# Designing a minibinder for a nuclear transport factor 2 family protein

The target is a nuclear transport factor 2 family protein from Christiangramia.

Target sequence: MKKILTSSILIFTFFNISFAQTSSDEDLLKALVQKSFDDIFSNMDVESIPEYFTEDFILLEHGEVWDLTNLKSMLNSDNRNGIKRINDFEFIQIKVNGDTAWLAYHNKASFKKGDEIVGEMKWLESATAIRTKDGWRMDMLHSTRKPQNE

Starting binder: SYILTVYVEHGGIIYEFEMRLSRPLTSEDDLEIVLAIIQSSYFVSEELLEEIEKVLRKILEEQQ

Here is the predicted structure of the unmutated complex.
């Protein structure tokens, strides 16, 4: 009786699988909120404003309306004295309707002096955005304070 | 942590500023932290910020 040894050749075919992944509008809008707060409100980068806000942007807070002129003036006079602001968002709802969107989210800021957390603030916010040729831009932000004991 | 609530009247409006702090307001360093938090967290004019500082300094002086 002849024993037949069959060698099984395992052929590994490497497929170059390219994943083209585009960010959804919801992911882009979440990033718009995060990056705008990090650059504008944490880093006081007035030059970044056109990347995030429309020219007719308004902010509503404390029964007041702030435009870009008021906002830039406030940011230029802001003295943080070495205090850093870290922004964390929890998105409640994002609705996209063609070239417009609205967002609702919790906003938490942690304030650091060196490595020490020295304070926290919490808001409940809403924003609207429009799609431009260069991406999403926020055109209105409305901020309300949350009780800080929660 | 500590909750600081400050009421400031300016221009016929009563503003409420509330924040959570790691330490109570008892020193000049604490005052500077509170002012930095307010300025970063609220859209306040320079005139309002001056009024806020006056109130906070009064609180600080009463702690000493």

All structures and outcomes here are computed, so a prediction, not an assay, decides each comparison.

## The second strand, the first helix and the loop beyond

Q: The starting binder is the current lead. With threonine in place of its Arg20, is it predicted to bind less or more avidly?

A: About equally avidly, so the lead stands. This second-strand position keeps its backbone hydrogen bond with the target's Glu120, and threonine, like arginine, bonds to the target's Gln148. The long, charged side chain seems dispensable.

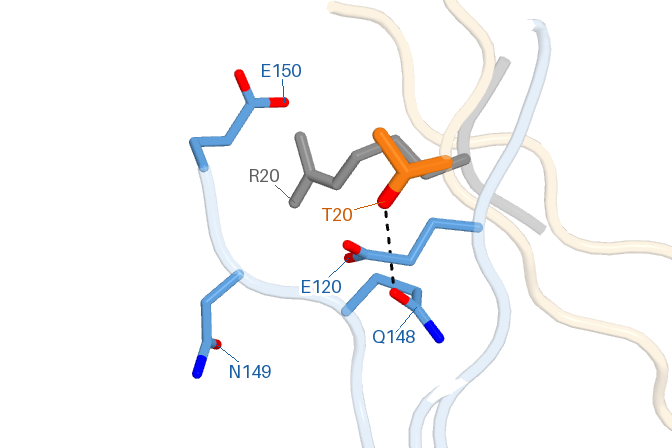
Threonine in place of Arg20 near the target's Glu120 and Gln148, with the old side chain gray, the new one orange and target residues blue. Here and below, any dashes link polar atoms that lie close in one sampled model; the text follows the consensus of the predictions, so the two can differ.

Q: Can I order valine in place of Ser45 without worrying about losing binding?

A: Yes, predicted binding holds steady, and the lead stays. Either residue in this binder loop only grazes the target's Trp66, so a greasier side chain probably has little to bury.

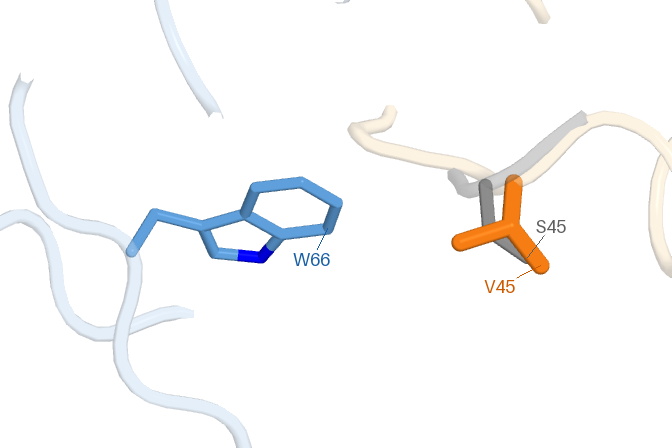
Valine in place of Ser45, with the target's Trp66.

Q: Would a variant with tryptophan in place of Ile37, tryptophan in place of Gln39 and methionine in place of Ser41 outcompete the current lead?

A: No, it is predicted to lose by a wide margin. In the lead's first helix, Ile37 rests on the target's Phe111, Gln39 bonds to its backbone at Ser77 and Asn79, and Ser41 meets its Met121 and Trp123. The variant cannot be placed reliably. Crowding is plausible, but no single edit can be blamed.

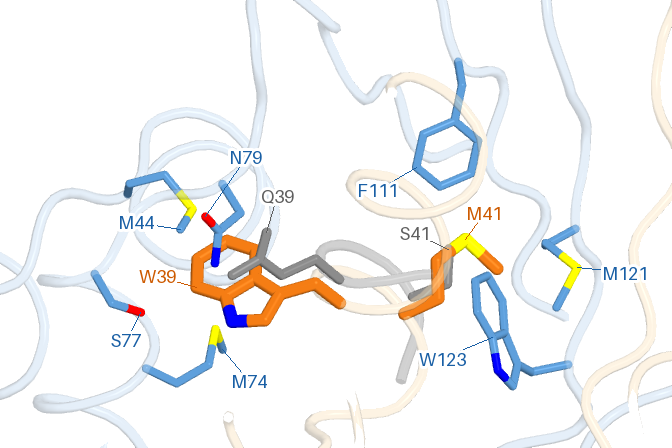
Tryptophan in place of Gln39 and methionine in place of Ser41, with target residues including Ser77, Asn79, Met121 and Trp123.

Q: Is lysine in place of Glu18 expected to enhance or reduce affinity?

A: It is expected to reduce it. This strand position still touches the target's Gln148, but the binder's Arg20 loses its bond to that residue's backbone, and its Ile3 leaves the target's Asn149. A positive charge may sit poorly near the target's Arg145.

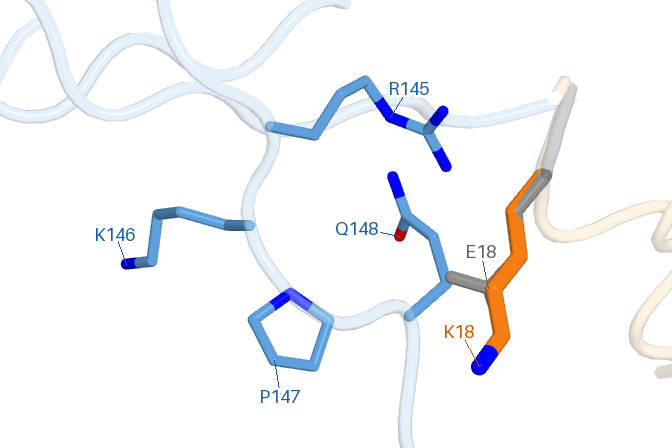
Lysine in place of Glu18, with the target's Arg145 through Gln148.

Q: With arginine in place of Glu16, valine in place of Glu32 and arginine in place of Glu46, is predicted binding less or more avid?

A: About the same, leaving the lead unchanged. Strand position 16 gives up its salt bridge with the target's Arg145. Helix position 32 trades a hydrogen bond to the target's Asn81 for packing, and position 46, in the second helix, loses a faint touch on the target's Ser77. These contacts may matter little, or the edits may offset one another.

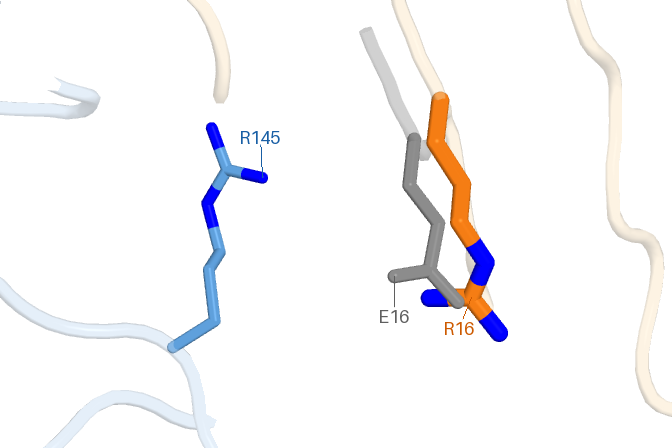
Arginine in place of Glu16, with the target's Arg145.

Q: Can I order valine in place of Arg20, phenylalanine in place of Ile37 and methionine in place of Glu46 without risking binding?

A: No, predicted binding drops sharply. Val20 keeps the backbone bond with the target's Glu120, and Met46 makes no lasting contact. Phe37 reaches beyond the target's Phe111 to its Gly119, Glu120 and Met121, while the binder's Ser40 loses its bond to the target's Arg80 and its contact with Phe111. The ring may displace the helix, though this step does not isolate it.

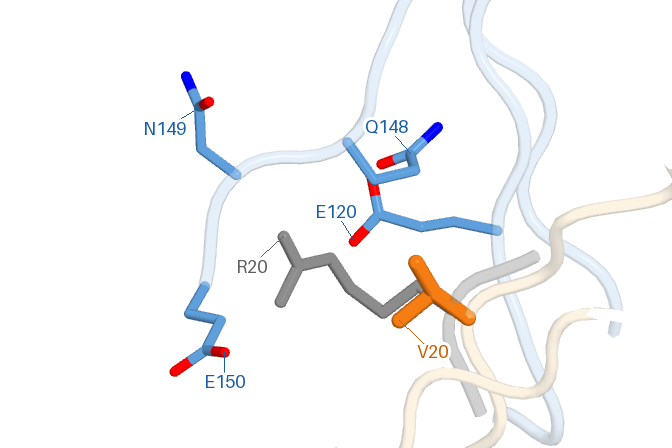
Valine in place of Arg20, with the target's Glu120 and Gln148.

Q: Would lysine in place of Glu18, methionine in place of Leu21 and tyrosine in place of Phe43 let the binder outcompete the current lead?

A: No, it is predicted to lose. Strand position 21 stays marginal to the interface. The binder's Phe43 lies in a hydrophobic pocket formed by the target's Phe41, Leu59, Trp66, Leu71 and Met74; tyrosine keeps those contacts and adds the target's Glu61. Lys18 was unfavorable alone, so the result says little about tyrosine.

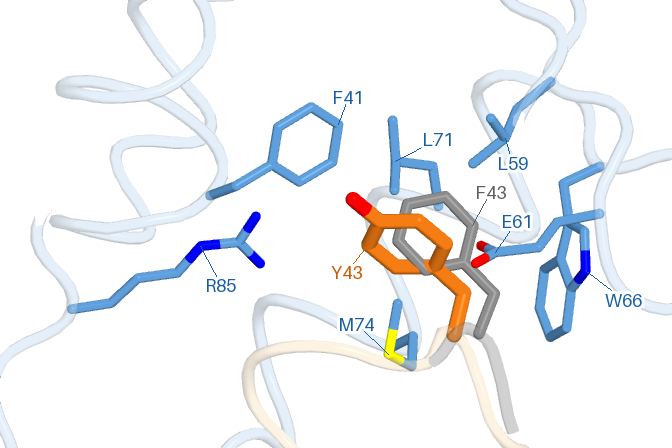
Tyrosine in place of Phe43, with target residues including Phe41, Leu59, Glu61 and Trp66.

Q: Is phenylalanine in place of Met19 expected to enhance or reduce affinity?

A: A reduction is expected. Both strand residues lie against the target's Met121, and the binder's Tyr42 even gains a hydrogen bond to the target's Arg145. The contacts do not explain the loss, though a flexible chain may fit better than a rigid ring.

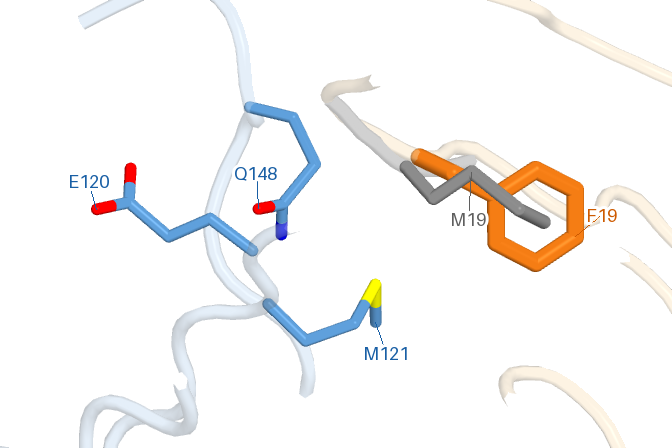
Phenylalanine in place of Met19, with the target's Glu120, Met121 and Gln148.

## The helix face and the neighboring strand

Q: With glycine in place of Ala36, is the binder predicted to hold the target less or more avidly?

A: More avidly, and this becomes the current lead. Alanine presses against the target's Arg80 and Ile83, which glycine only brushes. The binder's Ser40 loses its bond to Arg80, but its Glu32 gains a backbone bond to the target's Asn81. Glycine usually destabilizes helices, yet removing the methyl may let this one settle better against the target's loop.

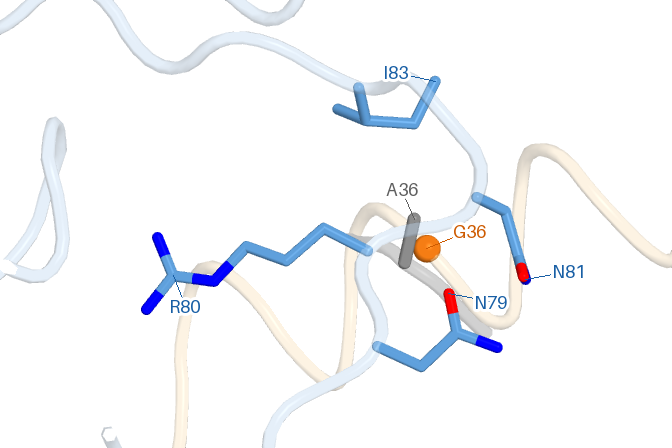
Glycine in place of Ala36, with the target's Arg80, Asn81 and Ile83.

Q: On this new lead, can I order lysine in place of Glu18 without losing binding?

A: No, binding is predicted to drop. Lysine still touches the target's Gln148 but loses glutamate's bond to that backbone and its contact with the target's Pro147. The binder's Glu16 also loses its salt bridge with the target's Arg145, again suggesting that positive charge at position 18 disturbs this patch.

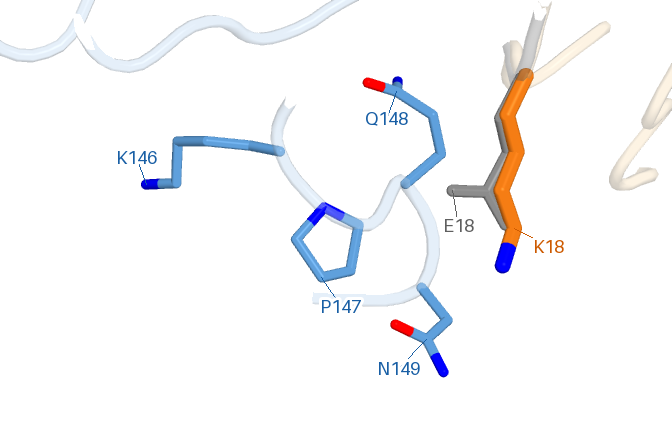
Lysine in place of Glu18, with the target's Lys146 through Asn149.

Q: Would phenylalanine in place of Glu18, tyrosine in place of Met19 and threonine in place of Leu35 outcompete the current lead?

A: No, the variant is predicted to fall far behind. Phe18 spreads along the target's Arg145 through Gln148, Tyr19 stays on its Met121, and Thr35, in the helix, hardly reaches its Asn81. The binder's Tyr15 and Glu16 lose their bonds to the target's Glu64 and Arg145, respectively. A ring at position 19 was unfavorable before and may contribute.

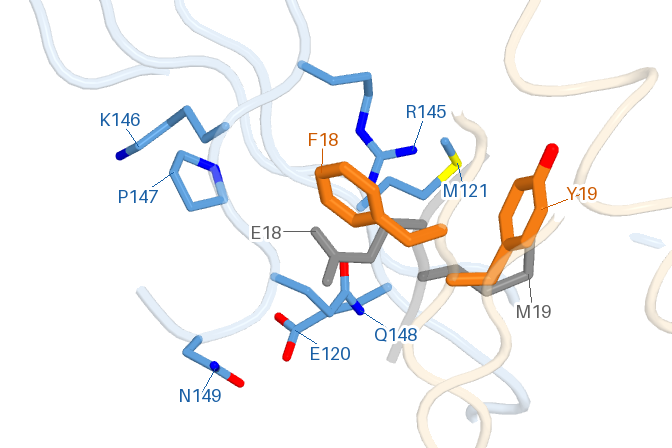
Phenylalanine in place of Glu18 and tyrosine in place of Met19, with target residues including Met121 and Arg145 through Gln148.

Q: Are tryptophan in place of Glu18, tyrosine in place of Ser22 and threonine in place of Leu35 together expected to enhance or reduce affinity?

A: They are expected to reduce it. Trp18 bonds to the target's Arg145 and Lys146, Tyr22 in the loop after the strand bonds to its Glu120, and Thr35 bonds to its Asn81. However, the binder's Glu16 loses its salt bridge and its Arg20 loses the bond to the target's Gln148. New contacts need not mean a better fit, and the responsible edit is unclear.

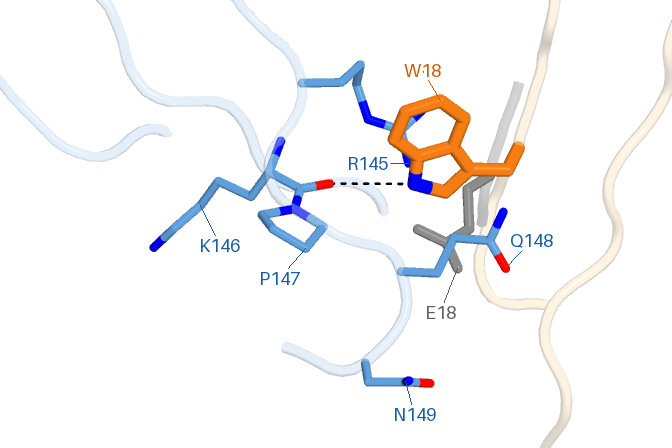
Tryptophan in place of Glu18, with the target's Arg145 through Asn149.

Q: Does histidine in place of Tyr15 make predicted binding less or more avid?

A: Less avid. This strand tyrosine lies against the target's His62 and Glu64 and hydrogen-bonds to the latter. Histidine scarcely reaches Glu64, probably because it is too short.

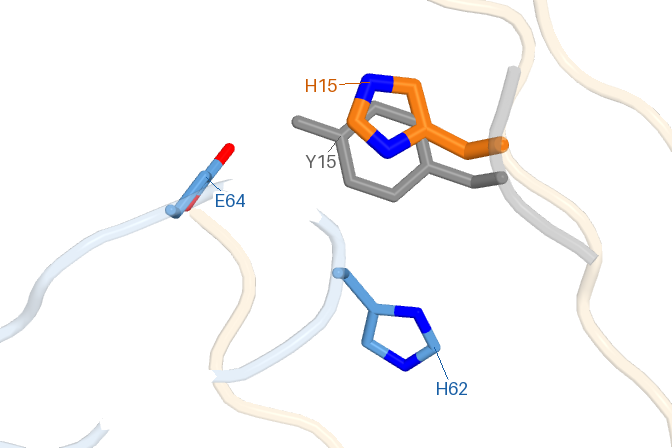
Histidine in place of Tyr15, with the target's His62 and Glu64.

Q: Can I order histidine in place of Ile37 without worrying about binding?

A: No, a large drop is predicted. Isoleucine nestles against the target's Phe111 and Val118. Histidine leaves Val118 and bonds to the target's backbone at Glu120, while the binder's Met19 loses contact with the target's Met121. Every ring tried here accompanies a large loss, suggesting that the site prefers a compact aliphatic side chain.

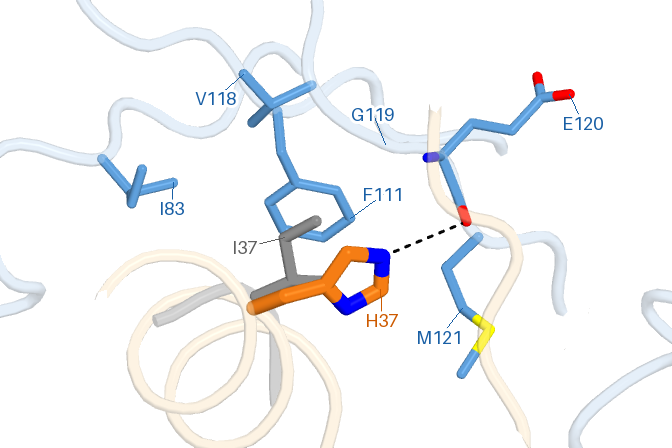
Histidine in place of Ile37, with target residues including Phe111, Val118, Glu120 and Met121.

Q: Would tyrosine in place of Ile13 help the binder outcompete the current lead?

A: No, the variant is predicted to lose. Isoleucine, early in the second strand, leans on the target's Glu64, whereas tyrosine finds no stable partner. The binder's Arg20 also loses its salt bridge with the target's Glu120, so the strand may shift.

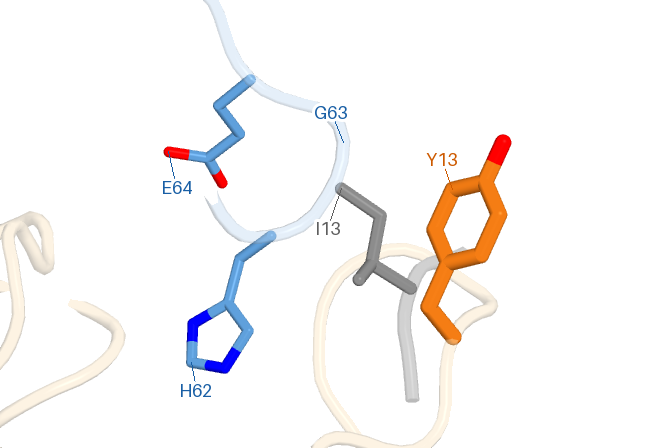
Tyrosine in place of Ile13, with the target's His62, Gly63 and Glu64.

## Polar positions on the helix, strand and loop

Q: Is alanine in place of Ser40 expected to enhance or reduce affinity?

A: It is expected to enhance it, and Ala40 joins Gly36 in the current lead. Both serine and alanine touch the target's Arg80 and Phe111 and make a backbone bond to its Arg85, so the contacts do not explain the gain. Alanine may help by favoring the helix and removing a hydroxyl that no longer bonds to Arg80.

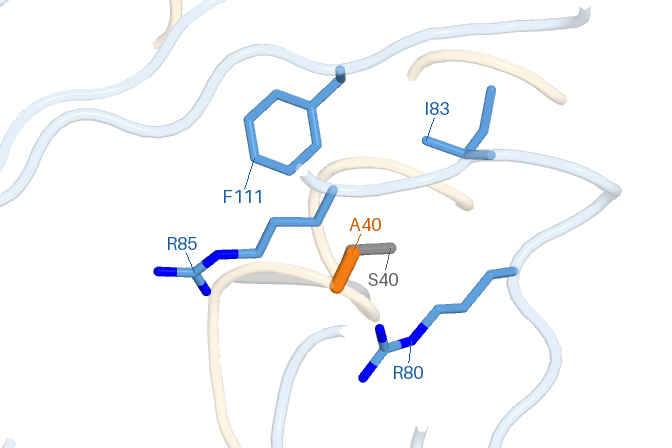
Alanine in place of Ser40, with the target's Arg80, Ile83, Arg85 and Phe111.

Q: With glutamine in place of Glu32, is predicted binding less or more avid?

A: About equally avid, so the lead keeps glutamate. Glutamine retains the backbone bond to the target's Asn81 and adds a side-chain bond, which may be worth little where water competes for it.

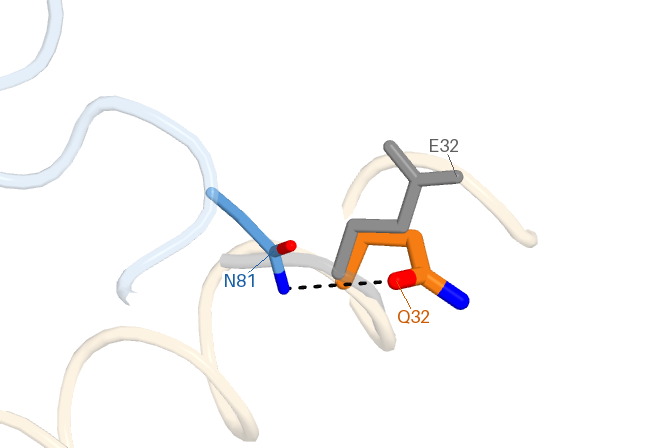
Glutamine in place of Glu32, with the target's Asn81.

Q: Can I order tyrosine in place of Glu18 without sacrificing binding?

A: Yes, binding is predicted to hold, though the lead keeps glutamate. In this lead, Glu18 forms a salt bridge with the target's Arg145 and bonds to its Gln148 backbone. Tyrosine instead lies along the target's Arg145, Lys146 and Pro147. Packing apparently compensates, so a negative charge seems optional.

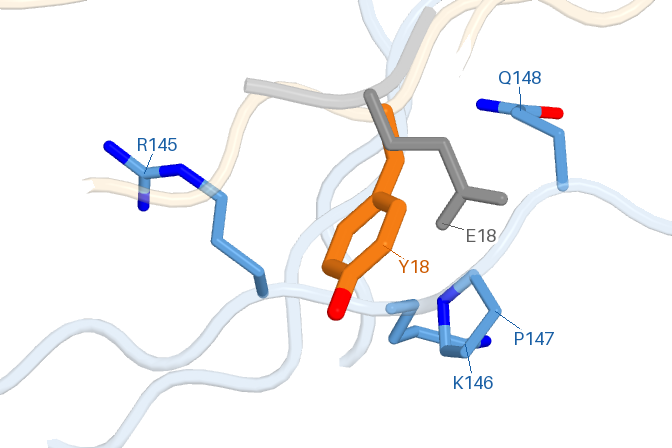
Tyrosine in place of Glu18, with the target's Arg145 through Gln148.

Q: Would leucine in place of Arg20, glycine in place of Ser41 and threonine in place of Ser45 outcompete the current lead?

A: Yes, the variant is predicted to win, and all three edits are carried forward. Leu20 gives up the salt bridge with the target's Glu120 but keeps the backbone bond and rests against both Glu120 and Gln148. Gly41 only skims the target's Met121 and Trp123, and Thr45 remains peripheral. The binder's Ile37 now reaches Met121, perhaps because glycine makes room, but the edits share the credit.

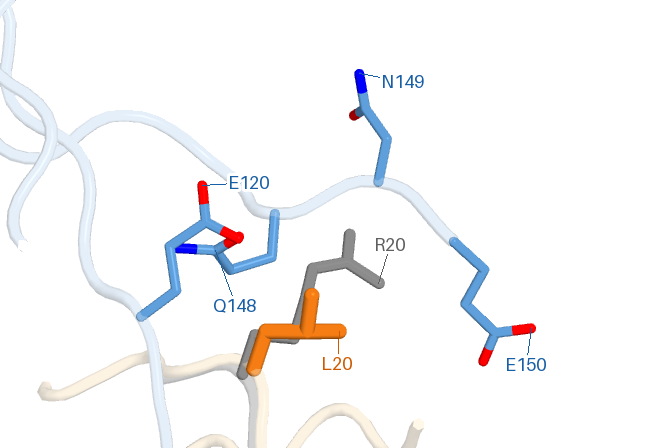
Leucine in place of Arg20, with the target's Glu120 and Gln148 through Glu150.

## The whole interface

The best design carries Leu20, Gly36, Ala40, Gly41 and Thr45. It is predicted to bind far better than the starting binder, with a confidently modelled interface.

Final binder: SYILTVYVEHGGIIYEFEMLLSRPLTSEDDLEIVLGIIQAGYFVTEELLEEIEKVLRKILEEQQ

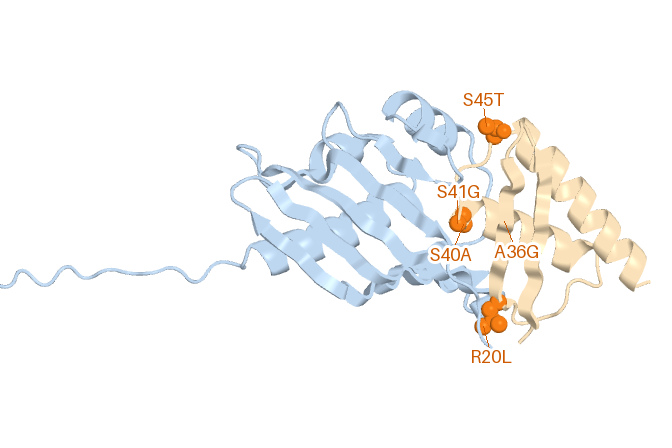
The final complex, with the target pale blue, the binder pale orange and side chains that differ from the start as orange spheres.

The predictions favor a binder strand whose backbone pairs with the target's Glu120 and Val118 through positions 20 and 22, with latitude in the side chain at 20. They favor keeping the binder's Ile13 and Tyr15 against the target's Glu64, and its flexible Met19 against the target's Met121. Binder position 18 accepts glutamate or tyrosine beside the target's Arg145.

On the binder's helix, the predictions favor aliphatic Ile37 against the target's Phe111, flanked by very small residues: glycine at 36, alanine at 40 and possibly glycine at 41. In the following loop, the binder's Tyr42 meets the target's His62 and Trp123, and its Phe43 occupies the hydrophobic pocket, although neither is tested alone.

The predictions disfavor lysine at binder position 18, rings at 19 and 37, tyrosine at 13 and histidine at 15. Around this helix, they tend to reward trimming a side chain over adding bulk for extra contacts.